Q: The target is an ArsR family transcriptional regulator, with this sequence: MNKEDVSGLAGLFSGSIAKILDFLLIHKGFDYSKTEIAENSGVGYKTLFDNWDKLKRYGLVKETRTIGRATLYTINQNSPIVKALKKSQHEIMFYDAEIVAQEQVEKGIVLEIKREEVQV

The starting binder is a nanobody: QVQLQESGGGLVQAGGSLRLSCAASGSIFSYFYRGWYRQAPGKQRELLASIFSDGGSRYADSVKDRFTISRDNAKNTVYLQINSLKPEDTAVYYCNSVVYSSGGTLKAYWGQGTQVTVSS

Co-folded model of the target and the binder:
């Protein structure tokens, strides 16, 4: 697997819980159904369902409202565990973004040549 | 796809201030990383400040007292306020963006740069 393609908690830890947390942490302040969380996290709904009790056990998610038959959830921003995870996600993404940016700087000559070829 | 356009550079006397802007064209991203870098002739491009879409920001120690990064998500624009400018701040200033997918895949984009020249 190409390591440079993955960052955030999922970049360090791998696995579906890390992907779910990355989505919810990045989109804090919004709420989502479980179906929406699974779809946007890139996990299957069965996988989300199988891990949901663990998310609840550690107080990482909270219910916000019900619309029709759908219950909506968000990241529990008041949890000390969530705050620590957010800081870790931030540091991992910052670290990877700096590496990716530095690699692009080292390749800048190639990118400038490609721009000139595209520009008429 | 993301295109970045820096503006706000120019010639300024030592002690002066400038506000640099970095506008992204394209759809609004739910999450992104933006960094401001500079490169003086013959030197490596260096990171100055960065900001996540959730408002978290970081600064290089060399500029944290004088530079402020901020964002306006409605305009897809990130700003760098650069105060108390010194001749040593003369450089081309670049904005980048690192875009994260739901799976954590990274893509980096760079602007063309804006020249800042500080006269003594």
């Amino acid at each position: 697997m190409n390591k440079e393609d993955v960052s955030g908690l999922a970049g360090l830890f791998s696995g579906s819980i890390a992907k779910i947390l990355d989505f919810l942490l990045i989109h804090k302040g919004f709420d989502y159904s479980k179906t929406e969380i699974a779809e946007n996290s890139g996990v299957g709904y069965k996988t989300l369902f199988d891990n949901w009790d663990k998310l609840k056990r550690y107080g990482l998610v909270k219910e916000t409202r019900t619309i029709g038959r759908a219950t909506l959830y968000t990241i529990n921003q008041n949890s000390p565990i969530v705050k620590a995870l957010k800081k870790s996600q931030h540091e991992i993404m910052f670290y990877d973004a700096e590496i990716v940016a530095q690699e692009q700087v080292e390749k800048g000559i190639v990118l400038e040549i490609k721009r000139e070829e595209v520009q008429v | 796809q993301v295109q970045l356009q820096e503006s706000g550079g120019g010639l300024v006397q030592a002690g002066g201030s400038l506000r640099l802007s970095c506008a992204a064209s394209g759809s609004i991203f739910s999450y992104f990383y933006r960094g401001w870098y500079r490169q003086a002739p013959g030197k490596q491009r260096e990171l100055l400040a960065s900001i996540f879409s959730d408002g978290g920001s970081r600064y290089a120690d060399s500029v944290k007292d004088r530079f402020t990064i901020s964002r306006d998500n409605a305009k897809n624009t990130v700003y760098l306020q650069i105060n108390s400018l010194k001749p040593e701040d003369t450089a081309v200033y670049y904005c980048n963006s690192v875009v994260y997918s739901s799976g954590g895949t990274l893509k980096a984009y760079w602007g063309q740069g804006t020249q800042v020249t500080v006269s003594s």

Where is the site?

A: Mostly along a target helix from Lys86 to Val105, with patches around Ser7 and Ile26. Numbering is sequential along each chain, not an antibody scheme. Every structure and effect on binding here is computed rather than measured.

Q: Will the binder mutations Val98→Gln + Tyr100→Asp + Ser102→Asp + Leu106→Phe let it engage more strongly?

A: No, less strongly, by prediction. In the parent, meaning the best design so far, CDR3 residues Val98, Tyr100 and Leu106 cover target Ala97, Met93 and Val100. Polar replacements may spoil that packing, but the variant cannot be placed reliably.

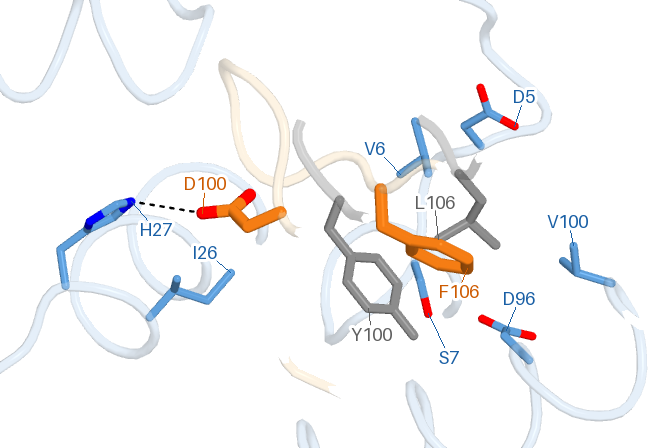
Leu106→Phe and Tyr100→Asp near target Ser7 and Val100, with old side chains gray, new ones orange and target residues blue. These views use one predicted model apiece and draw its polar contacts as dashes; a bond that most other predictions lack is treated as absent in the text.

Q: How does predicted affinity change with Ser30→Thr + Ser50→Arg + Phe52→Tyr + Leu106→Ile?

A: It falls. The parent's CDR2 residues Ser50 and Phe52 lie against target Phe94. Arginine might crowd that patch, though the new arrangement is uncertain.

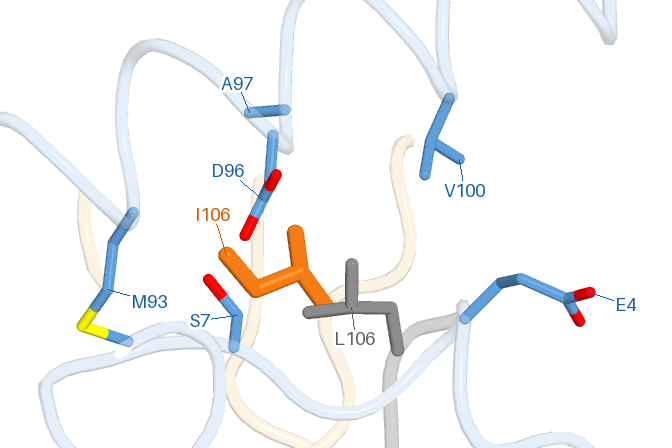
Leu106→Ile near target Ser7, Asp96 and Val100.

Q: Does Ser50→Asp + Phe52→Tyr + Arg58→Ile + Gly104→Ser weaken or strengthen binding?

A: It weakens predicted binding. No dependable pose emerges, but isoleucine cannot keep the salt bridge from binder Arg58 to target Glu91.

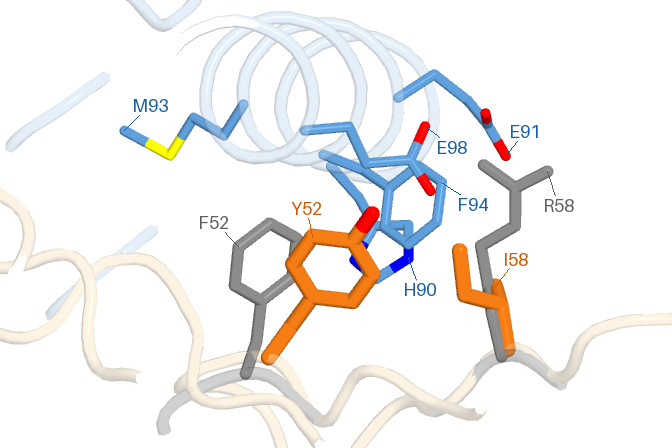
Phe52→Tyr and Arg58→Ile overlaid on the parent's pose, near target Glu91 and Phe94.

Q: What is the net effect of Ser30→Ala + Arg58→Pro + Gly104→Ser + Leu106→Ile?

A: A predicted loss. Proline removes the same salt-bridging charge and may distort the backbone, although the new contacts are unresolved.

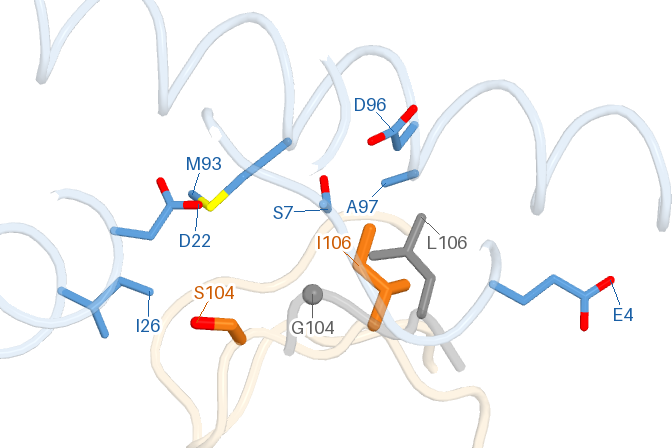
Leu106→Ile and Gly104→Ser near target Ser7 and Asp96.

Q: What would you expect from Phe52→Ser + Arg58→Ile + Asn96→Arg + Gly103→Phe?

A: Expect weaker binding. Binder Phe52 covers target His90, Met93 and Phe94, probably too much surface for serine. Without a trustworthy pose, that remains an inference.

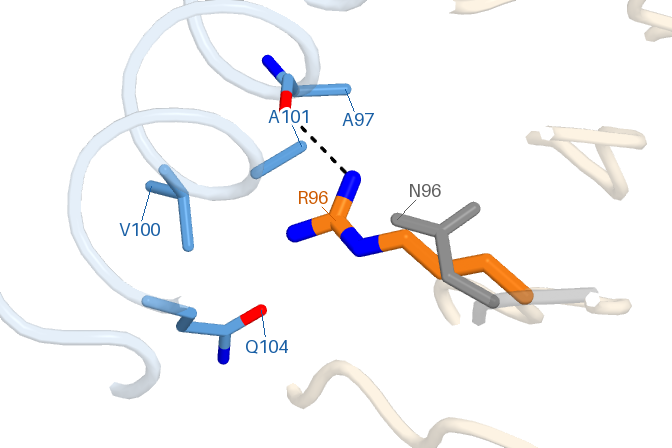
Asn96→Arg near target Ala97 and Ala101.

Q: Will Arg58→Tyr + Val98→Leu + Gly104→Ser tighten engagement?

A: No, it is predicted to loosen. The original residues meet target Glu91, Ala97 and Ser7, respectively. Their replacements have no clear placement, so the cause stays open.

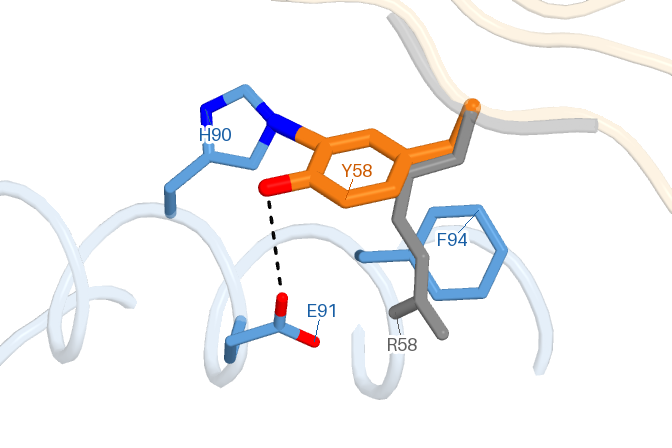
Arg58→Tyr near target Glu91 and Phe94.

Q: Describe the change in predicted affinity from Arg58→Lys + Gly104→His + Thr105→Arg.

A: It rises sharply, and this design becomes the parent. Lysine keeps the bridge to target Glu91 and packing against Phe94. In CDR3, histidine loses glycine's backbone hydrogen bond to target Ser7, while arginine trades packing against target Asp5 for glancing contact with Lys3, Glu4 and Asp5. These contacts do not explain so large a gain.

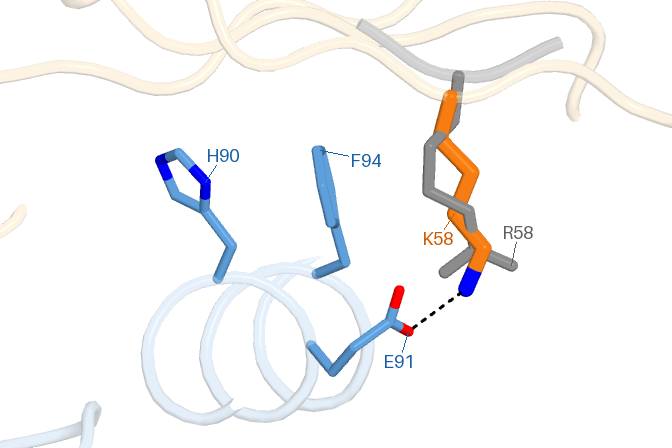
Arg58→Lys near target Glu91 and Phe94.

Q: Does Ser50→Arg + Asp54→Lys + Leu106→Ala weaken or strengthen binding?

A: It greatly weakens predicted binding. Binder Asp54 pairs with target Lys86, so reversing its charge may cause repulsion, and alanine offers target Val100 less surface than leucine. The variant's geometry is uncertain.

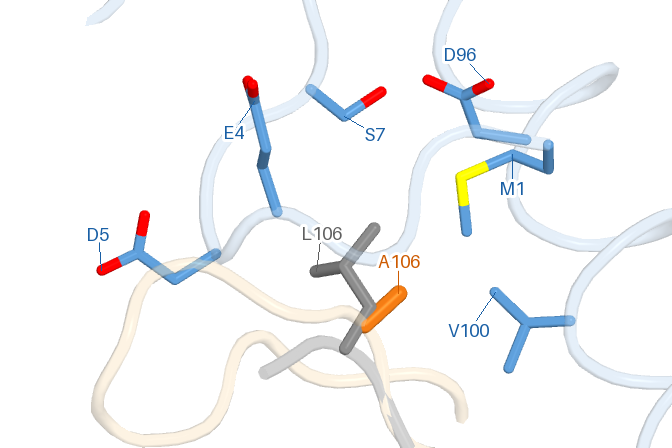
Leu106→Ala overlaid on the parent's pose, near target Asp96 and Val100.

Q: What is the net effect of Ile28→Thr + Lys58→Tyr + His104→Gly + Ala108→Pro?

A: A large predicted loss. Tyrosine lacks the charge that pairs with target Glu91, and proline may strain CDR3, but no reliable structure supports either explanation.

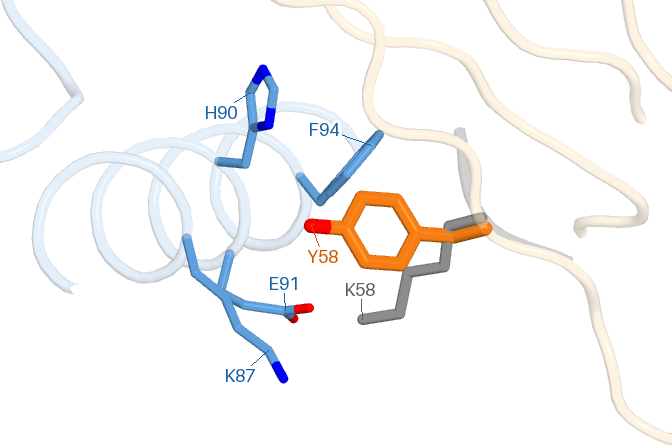
Lys58→Tyr overlaid on the parent's pose, near target Glu91 and Phe94.

Q: What would you expect from Ser53→Tyr alone?

A: Expect weaker binding. This CDR2 serine has no consistent partner, whereas tyrosine hydrogen-bonds to target Lys86. However, the binder shifts, and its Tyr31 leaves target Met93 and gains His27. That rearrangement may outweigh the new bond.

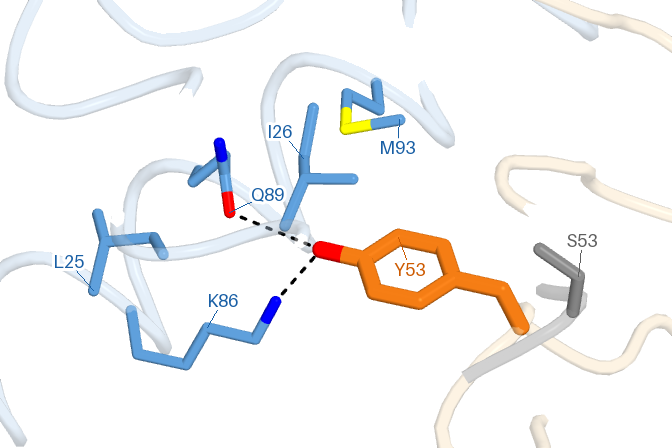
Ser53→Tyr near target Lys86, Gln89 and Met93.

Q: Will Phe52→Leu let the binder engage more strongly?

A: Yes, by prediction, and it is carried forward. Leucine still covers target His90, Met93 and Phe94. The binder resettles, bringing its Phe32 against target Ser7, Met93 and Ala97, while giving up Tyr31's packing and Lys58's salt bridge. A smaller hydrophobic side chain may let CDR1 sit better.

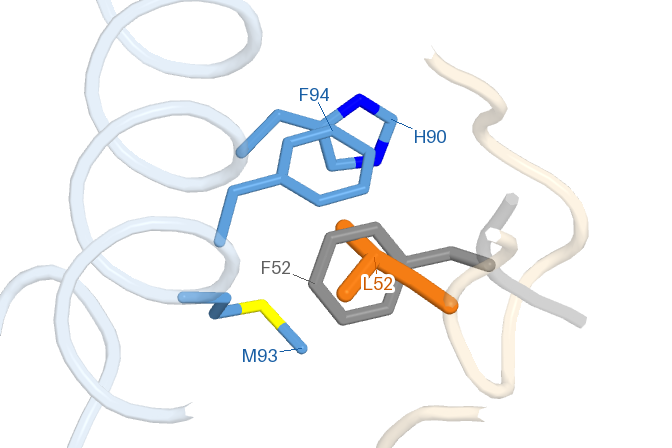
Phe52→Leu near target His90, Met93 and Phe94.

Q: How does predicted affinity respond to Gly56→Asn + Arg105→Pro + Leu106→Phe?

A: It holds about steady, so the parent stays. Asparagine rests against target His90, proline loses target Lys3, and phenylalanine adds target Ser7. The binder regains those Tyr31 and Lys58 contacts but loses Phe32's, so the changes may cancel.

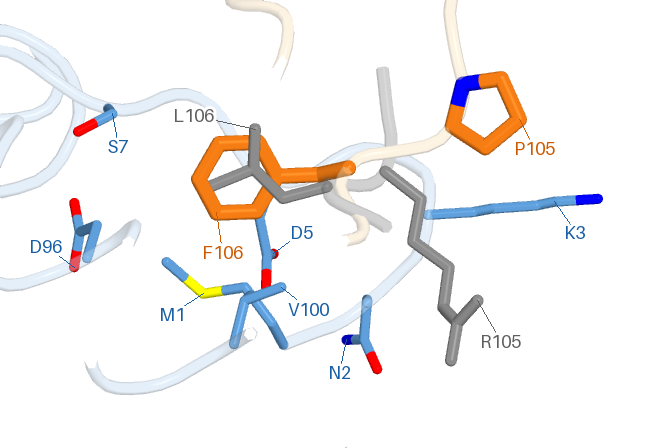
Leu106→Phe and Arg105→Pro near target Lys3, Ser7 and Val100.

Q: Does Phe32→Val + Ser57→Gly + Tyr100→Glu + Tyr109→Arg weaken or strengthen binding?

A: It weakens modelled binding. Valine only grazes target Met93, where phenylalanine also reaches Ser7 and Ala97. Glutamate loses tyrosine's hydrogen bond to the target's Ser7 backbone. Losing these aromatics plausibly accounts for the decline.

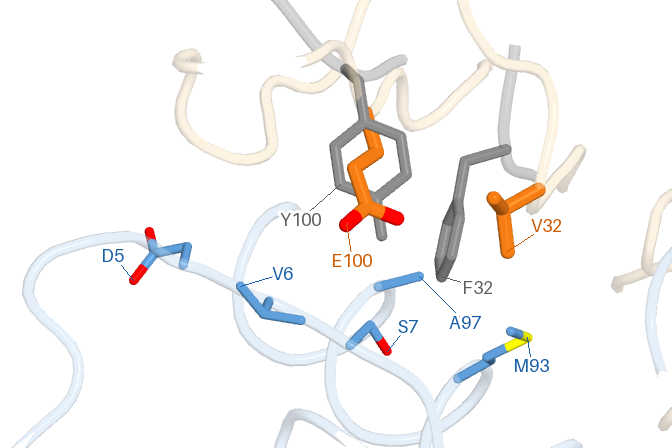
Phe32→Val and Tyr100→Glu near target Ser7, Met93 and Ala97.

Q: What is the net effect of Ser53→Tyr + Gly56→Val + His104→Gly + Lys107→Gln?

A: A predicted gain, making this the parent. Tyrosine now nestles against target Ile26, Gln89 and Met93, hydrogen-bonding to Gln89. Valine packs against target His90 and Phe94, which glycine only brushes, while the mutated CDR3 residues make little contact. Tyrosine alone is unfavorable in the earlier parent, so its fit may depend on binder Leu52 or the accompanying mutations.

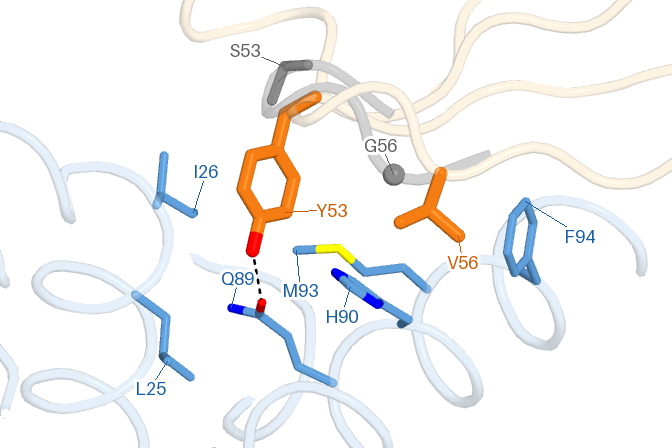
Ser53→Tyr and Gly56→Val near target Ile26, Gln89, His90 and Phe94.

Q: What would you expect from Lys58→Arg + Ser101→Leu + Gln107→Glu?

A: Expect roughly unchanged binding, so the parent remains. Its Lys58 now bridges to target Glu98; arginine bridges to Glu91 instead, and both lie against Phe94. This looks like an even exchange, despite new hydrogen bonds from binder Tyr33 and Ser50 to target Glu98.

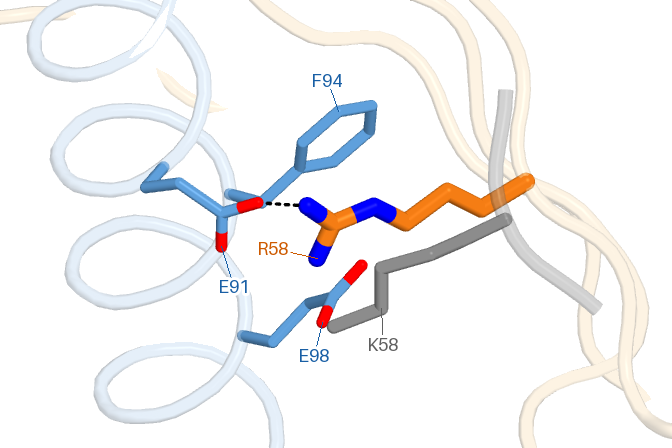
Lys58→Arg near target Glu91, Phe94 and Glu98.

Q: Will Asp54→Thr + Asn96→Gln + Ser102→Leu make engagement stronger?

A: No, it is predicted to be much weaker. Threonine preserves the hydrogen bond and packing with target His90, and the other positions make little or no contact either way. The pose shifts and binder Tyr33 loses target Glu98, but that hardly explains the size of the drop.

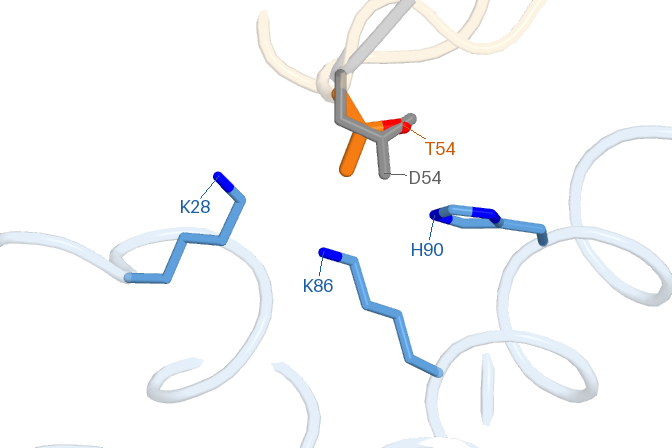
Asp54→Thr near target Lys86 and His90.

Q: Describe the change in predicted affinity from Tyr33→Ile + Tyr53→Lys + Tyr100→Leu.

A: It falls steeply. Isoleucine keeps target Ala97 and gains Met93 but loses Phe94 and Glu98. Lysine finds no stable partner, and leucine merely skims target Ser7, where tyrosine packs against Val6 and Ser7. Binder Asp54 also leaves target His90. Together, these rings appear to supply packing their replacements cannot.

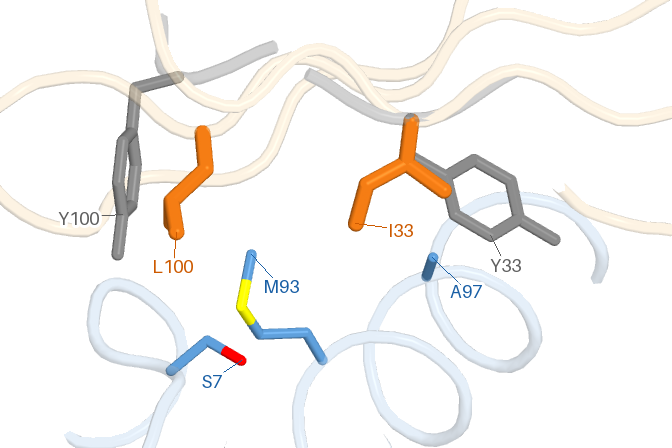
Tyr100→Leu and Tyr33→Ile near target Ser7, Met93 and Ala97, with the parent overlaid on the new pose.

Q: Does Ser102→Pro weaken or strengthen binding?

A: Neither; predicted binding is about level, and the parent is kept. The pose moves, but neither residue has a lasting target contact, which may explain the tolerance.

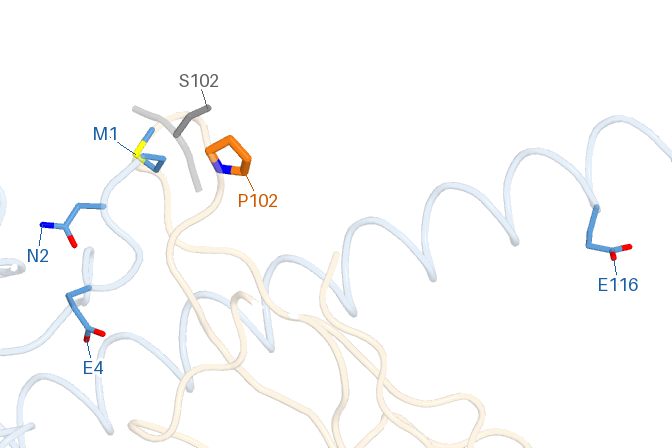
Ser102→Pro with target Met1, Asn2 and Glu4.

Q: Which design comes out best overall?

A: The one carrying Phe52→Leu + Ser53→Tyr + Gly56→Val + Arg58→Lys + Thr105→Arg + Lys107→Gln, predicted to bind far better than the start: QVQLQESGGGLVQAGGSLRLSCAASGSIFSYFYRGWYRQAPGKQRELLASILYDGVSKYADSVKDRFTISRDNAKNTVYLQINSLKPEDTAVYYCNSVVYSSGGRLQAYWGQGTQVTVSS

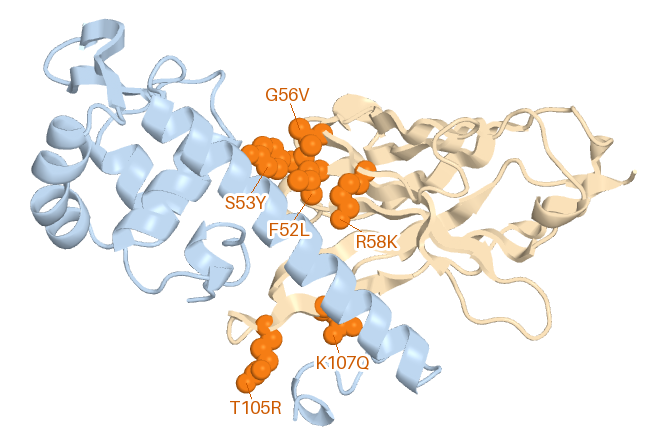
The whole final complex, with the target pale blue, the binder pale orange and side chains differing from the start as orange spheres.

Q: What does this target want from a binder?

A: The predictions favor hydrophobic cover over target His90, Met93 and Phe94. On the binder, that means leucine over phenylalanine at 52, with Tyr53 and Val56 favored as part of a combination. They also favor aromatics at binder positions 32, 33 and 100, and lysine or arginine at 58 to meet a target glutamate. Binder position 106 suits a bulky hydrophobe against target Val100, while the unmutated framework Trp110 covers target Ala101 and Val105.

Designs fare worse with charge at binder position 50, acid at 100, or replacements for Asp54 or Asn96. Those warnings come from combined mutations, so none is isolated. A new hydrogen bond alone does not assure a predicted gain when the whole binder can shift.